Student: The target is an anti-anti-sigma regulatory factor from Thermaerobacter.

Target sequence: MDDVLQLPAGSGHRLLLNGDLDFERAERIAAALQRYAGGPVVLDLSRCQFIDSTGIGVLVDALRSYAARGIEVTAVRVRPAVFEVLEIVGAVDVFGRGLFEIVLDEGEDA

Starting minibinder: SLMQLFFSKYFKLNPKKMSPFELLVARIGFLLMYHLADDPSLTKEELRDIIFKRIKEKFPEVSDEEINKAFEEAYELVEKFLKEVEEEENN

In silico complex, binder last:
């Protein structure tokens, strides 16, 4: 099972992270997010129950990379526990509250 | 990435086990790394001004003295980290 599933969404894609964004998966997820070069993207972390310090860095770097490359991020979908961590460290304030969608159900892969 | 390495090396984020001050230091460390990655030429005093504004907007109840104390601690960690990265690139 791939760590990141790339699913069609409108004129772009939804990148569904298939598990926690943590030290174990961080490098593979970072590489997959960096390889994306399509249209507008939804970053879907609805299957991510836990994010650690390494994972926060991966997410922030991806958001900055997409902005620098002119790739629009239309939403970052997160579960409440992950949203709380991102808010506490200041990422929500930096990227804007409107970017984050708080979701309760895991994302579908088709 | 430098953000990923910085946080993994210096912060074990567990909000339930961190004091309010430790959380403030972590947030300032995040902001420092974010802004320095965007503009490496920013000086310590420019960074202090940016960060004071953001912290006062979010937490108006936190004293200037406590913000400055947290800033100095976070800046020391970031400065140490960046110096270590520079030394590794030269080897």

All structures and outcomes here are computed predictions, with no binding measurements behind them.

The first swap is K58S. The binder's Lys58, in helix 3, forms salt bridges with the target's Glu87 and Asp93. What does serine do?

Tutor: Predicted affinity falls, so Lys58 stays. Serine makes only a hydrogen bond to Asp93, probably a poor substitute for a positive charge reaching both acids.

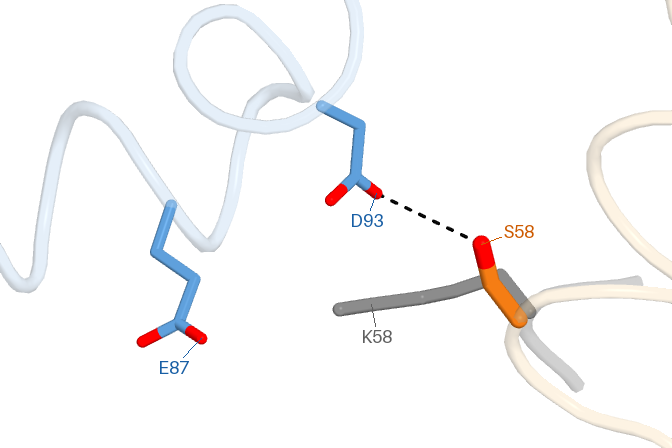
K58S beside Glu87 and Asp93, with the old side chain gray, the new one orange and target residues blue. These views use one predicted model apiece and draw its polar contacts as dashes; some don't hold up in repeat predictions, and the text doesn't count them.

Student: What about L2I/Y34N? Leu2 has no steady target contact, while Tyr34, in helix 2, rests against the target's Arg64, Val94 and Phe95.

Tutor: This is predicted to bind more tightly and becomes the working design. Asn34 hydrogen-bonds to Arg64, Ile2 grazes the target's Asp61, and the binder's Met3 and Gln4 gain backbone hydrogen bonds to Asp61. These polar links may help, but neither swap can be credited alone.

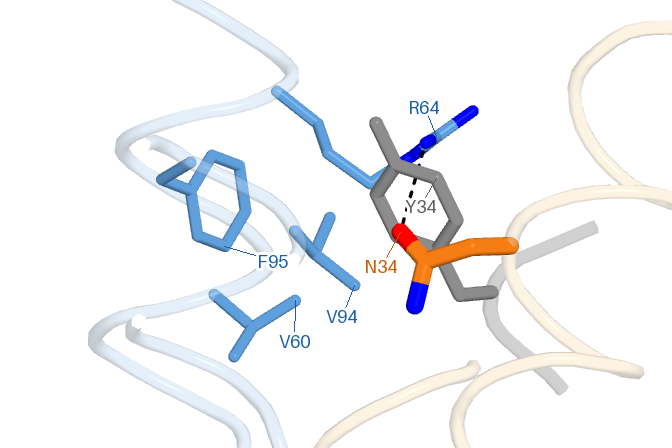
Y34N beside the target's Arg64, Val94 and Phe95.

Student: And F30S? Phe30, in helix 2, lies against the target's Val60, Val89, Gly90, Ala91 and Val94.

Tutor: Predicted affinity falls sharply, and the binder can no longer be placed reliably. Small, polar serine presumably leaves that hydrophobic patch uncovered.

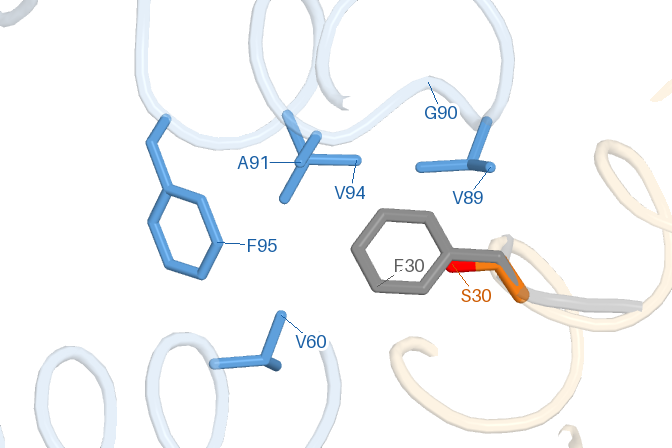
F30S, laid onto the earlier pose, near the target's Val60, Val89 and Val94.

Student: N34G removes the side chain that hydrogen-bonds to the target's Arg64. How does it compare?

Tutor: It is far inferior by the score, with an uncertain binding position. Glycine cannot reach Arg64 and may also loosen helix 2.

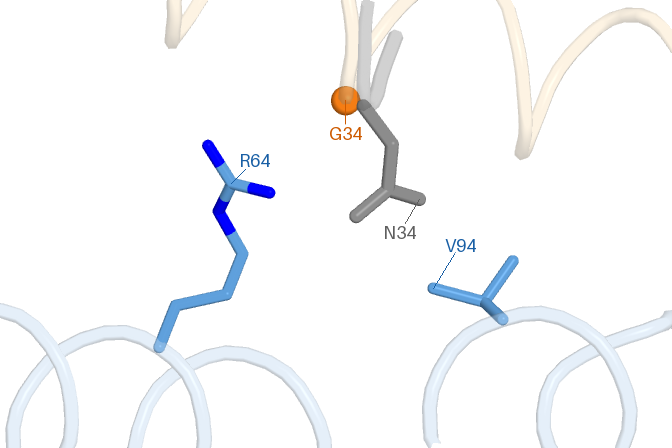
N34G near the target's Arg64 and Val94.

Student: Next is R27A. Arg27, in helix 2, hydrogen-bonds to the target backbone at Glu87 and Ile88, forms salt bridges with Glu87 and Asp93, and lies over Val89 and Gly90.

Tutor: The design is predicted to bind much more weakly, and no dependable arrangement emerges. The likely cause is that alanine lacks arginine's reach, charge and hydrogen-bond donors.

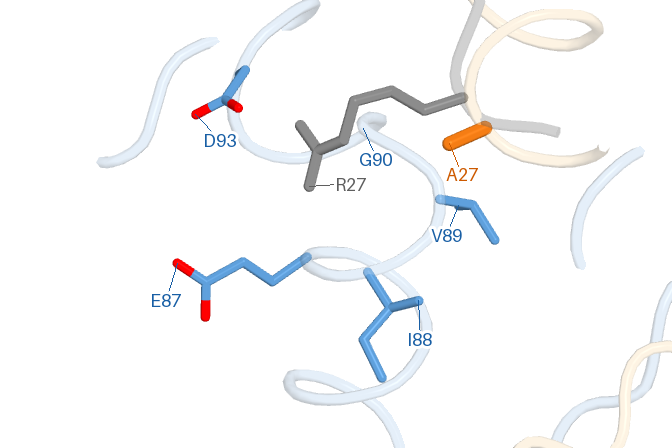
R27A with the target's Glu87, Ile88 and Asp93.

Student: What does L13F do? In the working design, the loop residue Leu13 has no consistent contact with the target.

Tutor: Predicted affinity rises greatly, and the swap is carried forward. Phe13 nestles among the target's Ile56, Val85, Ile88 and Val89, where its broad ring plausibly buries nonpolar surface that leucine misses.

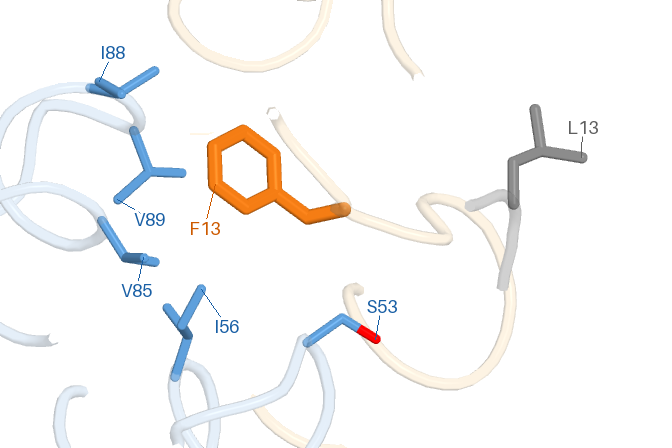
L13F, with the old binder laid onto the new pose, among the target's Ile56, Val85, Ile88 and Val89.

Student: How about F30Y/D38E? Phe30 covers the hydrophobic patch, and Asp38, further along helix 2, forms a salt bridge with the target's Arg64.

Tutor: Modelled binding is far weaker, and the complex has no trustworthy geometry. Tyrosine's hydroxyl may suit the patch badly, though the longer acid could also be responsible.

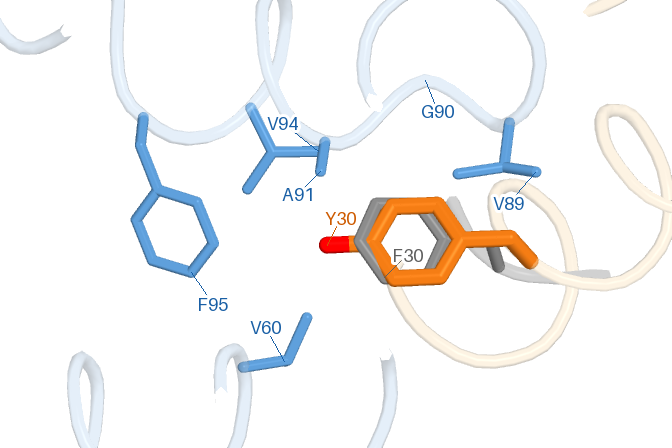
F30Y facing the target's Val60, Val89, Ala91 and Val94.

Student: R54L/K58I changes helix 3. Arg54 only brushes the target's Asp93 and Val94, while Lys58 pairs with Glu87 and Asp93.

Tutor: By the score, this design is much inferior. Leu54 makes no lasting contact, Ile58 hardly reaches Asp93, and the binder's Arg27 loses its salt bridge to Glu87. Removing positive charge beside the acids is the probable cost, consistent with K58S.

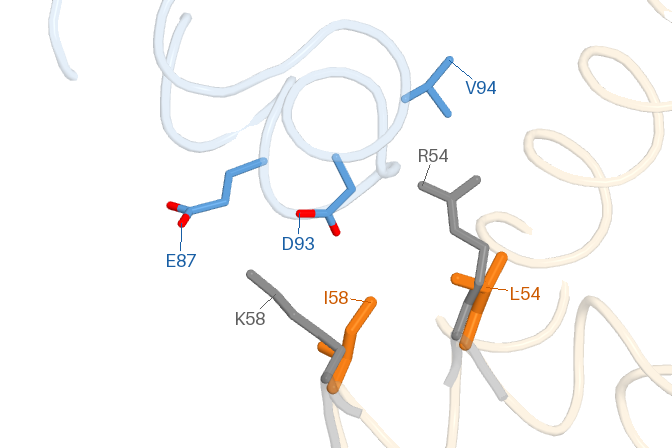
R54L/K58I opposite the target's Glu87, Asp93 and Val94.

Student: And M3R? Met3, in helix 1, touches the target's Gly57, Val60 and Asp61, with a backbone hydrogen bond to Asp61.

Tutor: It is predicted to bind more weakly. Arg3 finds no steady partner, and the binder's Ser1 and Ile2 lose their backbone bonds to Asp61, although its Phe7 gains contacts. A charged group may sit poorly against Gly57 and Val60.

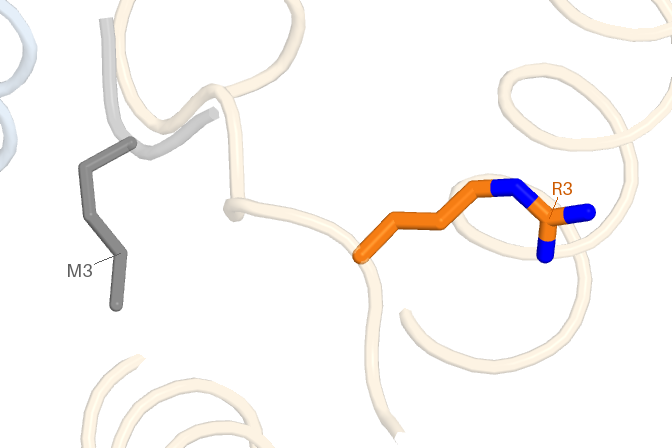
M3R, with the old binder laid onto the new pose and no target residue close enough to draw.

Student: What if that same methionine becomes leucine, M3L?

Tutor: Predicted affinity is about unchanged, so Met3 remains. Leu3 leans on the target's Arg64 instead, and nearby gains and losses appear to balance.

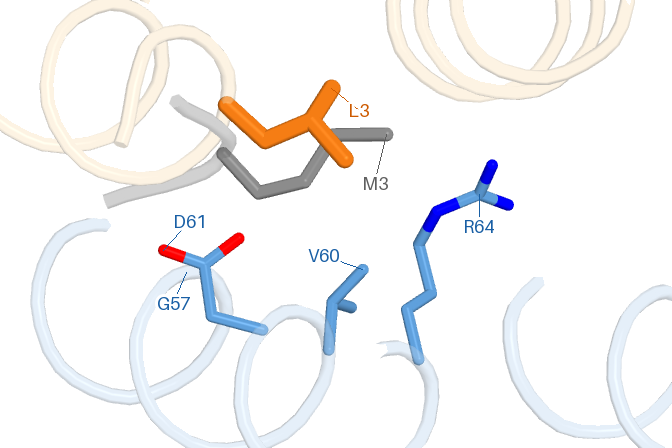
M3L near the target's Gly57, Val60, Asp61 and Arg64.

Student: Next door is Q4Y. Gln4 meets the target's Thr54, Gly57 and Val58, and its backbone bonds to Asp61.

Tutor: The two are about level by the score, and Gln4 stays. Tyr4 keeps most of those contacts, giving up Gly57 and hydrogen-bonding to the target's Glu27, apparently an even trade.

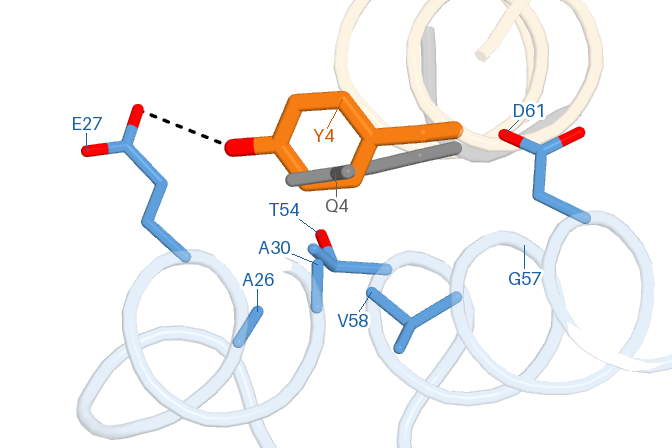
Q4Y with the target's Glu27, Thr54, Val58 and Asp61.

Student: What about N34D, where asparagine hydrogen-bonds to the target's Arg64?

Tutor: Expected binding hardly moves, and Asn34 is retained. Asp34 forms a salt bridge with Arg64, but the cost of shedding water may offset the added attraction.

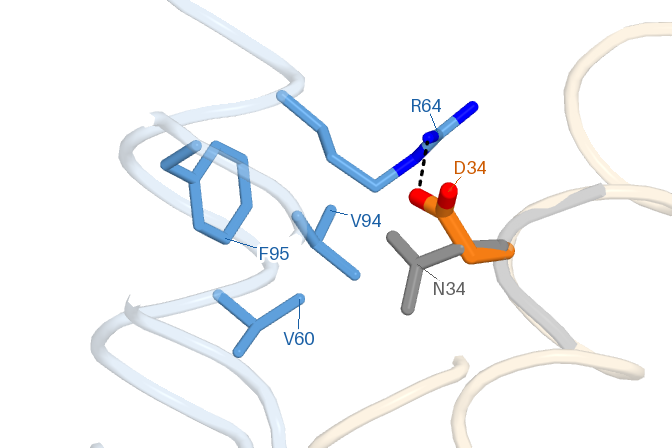
N34D beside the target's Arg64 and Val94.

Student: Then F13M/L31K? Phe13 occupies the target's hydrophobic site around Ile56 and Ile88, and Leu31, in helix 2, skims Val94.

Tutor: Predicted affinity holds roughly steady, and neither swap is kept. Met13 shifts to the target's Asp52 and bonds backbone to backbone with Ser53, while Lys31 grazes Asp93 and Val94. The binder's Phe11 now reaches Val89, perhaps compensating for the missing ring.

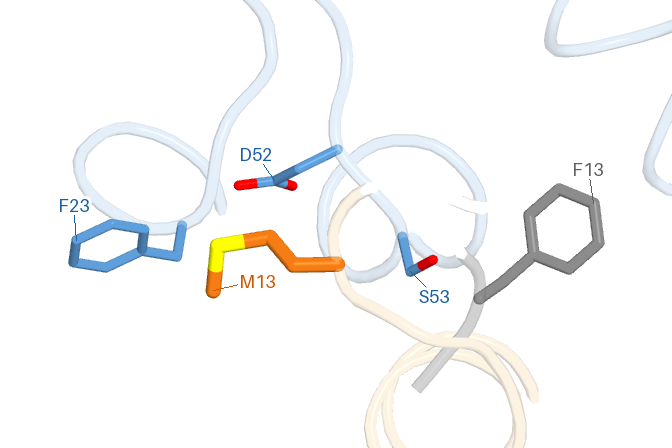
F13M, with the old binder laid onto the new pose, near the target's Phe23, Asp52 and Ser53.

Student: What happens with F11L? Phe11, in helix 1, makes only glancing contact with the target's Ser53.

Tutor: This is superior by the score and becomes the working design. Leu11 has no steady target contact, and the binder's Phe7 takes over from Gln4 against the target's Gly57. These contacts don't readily explain the gain.

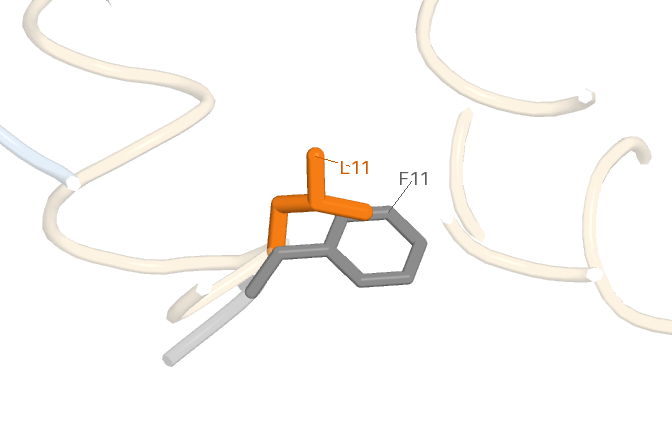
F11L, with no target residue near enough to draw.

Student: And F13S/N34Q? Phe13 now has a backbone bond to the target's Ser53 besides its hydrophobic contacts, and Asn34 still bonds to Arg64.

Tutor: Predicted affinity falls. Gln34 keeps a bond to Arg64, but Ser13 holds only a backbone link to Ser53, and the binder's Phe7 lets go of Ser53 and Val89. Lost nonpolar packing is a likely cause, though the swaps aren't separated.

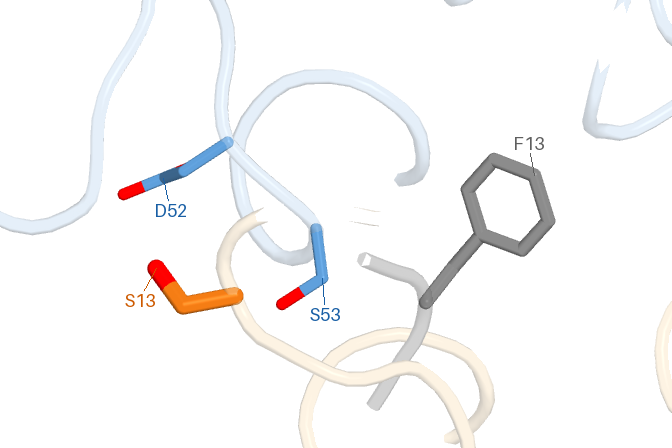
F13S, with the old binder laid onto the new pose, beside the target's Asp52 and Ser53.

Student: How does R27A fare in this working design? Arg27 has the same contacts, from the target's Glu87 through Gly90, plus Asp93.

Tutor: Again it is predicted to bind far more weakly. Ala27 scarcely reaches Ile88 and Val89. The binder's Lys58 picks up a bond to Glu87's backbone, seemingly too little to replace arginine's network.

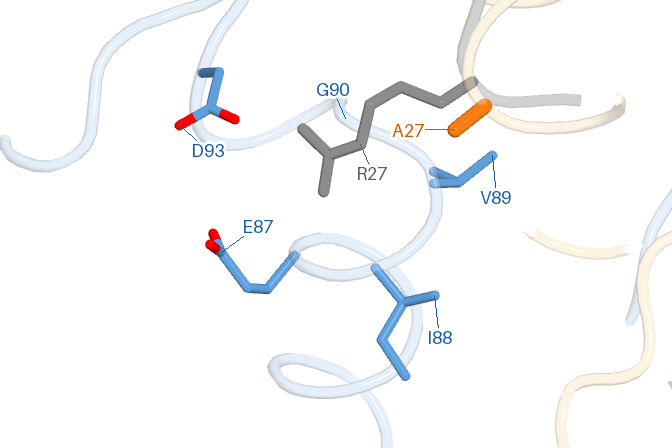
R27A facing the target's Glu87, Ile88, Val89 and Asp93.

Student: What of F7Y/N34D? Phe7, in helix 1, sits against the target's Ser53, Ile56, Gly57 and Val89, with a backbone bond to Ser53. Asn34 bonds to Arg64.

Tutor: There is a large fall in predicted affinity. Tyr7 loses the Ser53 bond and the Gly57 contact, while Asp34 pairs with Arg64. Since N34D alone is neutral in an earlier design, suspicion falls on the hydroxyl in a snug, largely nonpolar site.

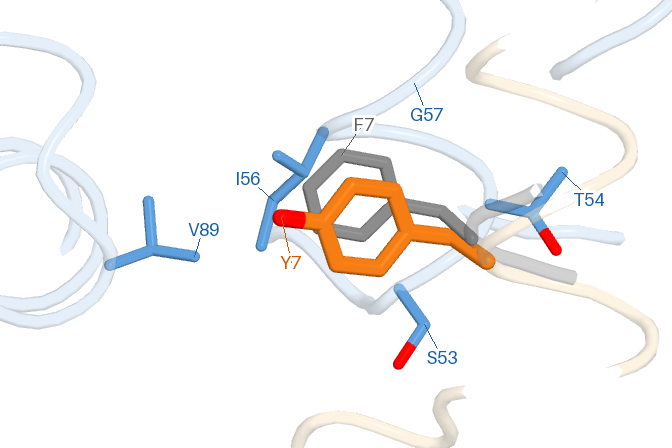
F7Y against the target's Ser53, Ile56, Gly57 and Val89.

Student: And F13L/R27K? Phe13 fills its hydrophobic site, and Arg27 engages both the target's backbone and its Glu87 and Asp93 side chains.

Tutor: The pair is far inferior by the score. Leu13 keeps the Ser53 bond but packs against Val89 alone. Lys27 preserves the backbone bonds without the salt bridges, and the binder's Lys58 loses its bridge to Glu87. Reduced packing and lost charge pairing could both contribute.

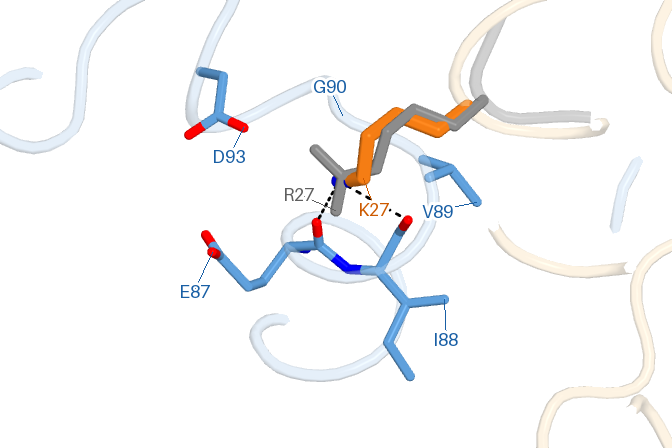
R27K beside the target's Glu87, Ile88 and Asp93.

Student: Which design is best overall?

Tutor: The one carrying L2I/F11L/L13F/Y34N. It is predicted to bind far more tightly than the start, with a confidently modelled interface.

Its sequence: SIMQLFFSKYLKFNPKKMSPFELLVARIGFLLMNHLADDPSLTKEELRDIIFKRIKEKFPEVSDEEINKAFEEAYELVEKFLKEVEEEENN

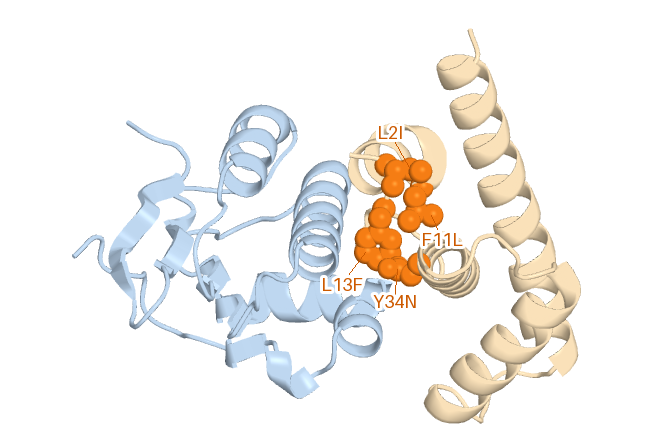
The whole complex, with the target pale blue, the binder pale orange and the L2I/F11L/L13F/Y34N side chains as orange spheres.

Student: So what does this target want from a binder?

Tutor: The predictions favor phenylalanines at binder positions 7, 13 and 30, covering the hydrophobic surface around the target's Ile56, Val60, Ile88, Val89 and Val94. Beside them, they favor long, positive side chains: Arg27 and Lys58 pair with the target's Glu87 and Asp93, and Arg27 also bonds to its backbone. Binder position 34 suits asparagine or aspartate facing Arg64, and the binder's first few backbone groups engage Asp61.

There is some latitude in the binder: leucine is tolerated at 3, tyrosine at 4, and methionine at 13 alongside L31K, while leucine is preferred to phenylalanine at 11. The predictions argue against shortening Arg27, removing the charge at 58, and placing serine at 30, glycine at 34 or arginine at 3. Tyrosine at 7 or 30, serine at 13 and lysine at 27 also look unfavorable, though that evidence comes only from paired swaps.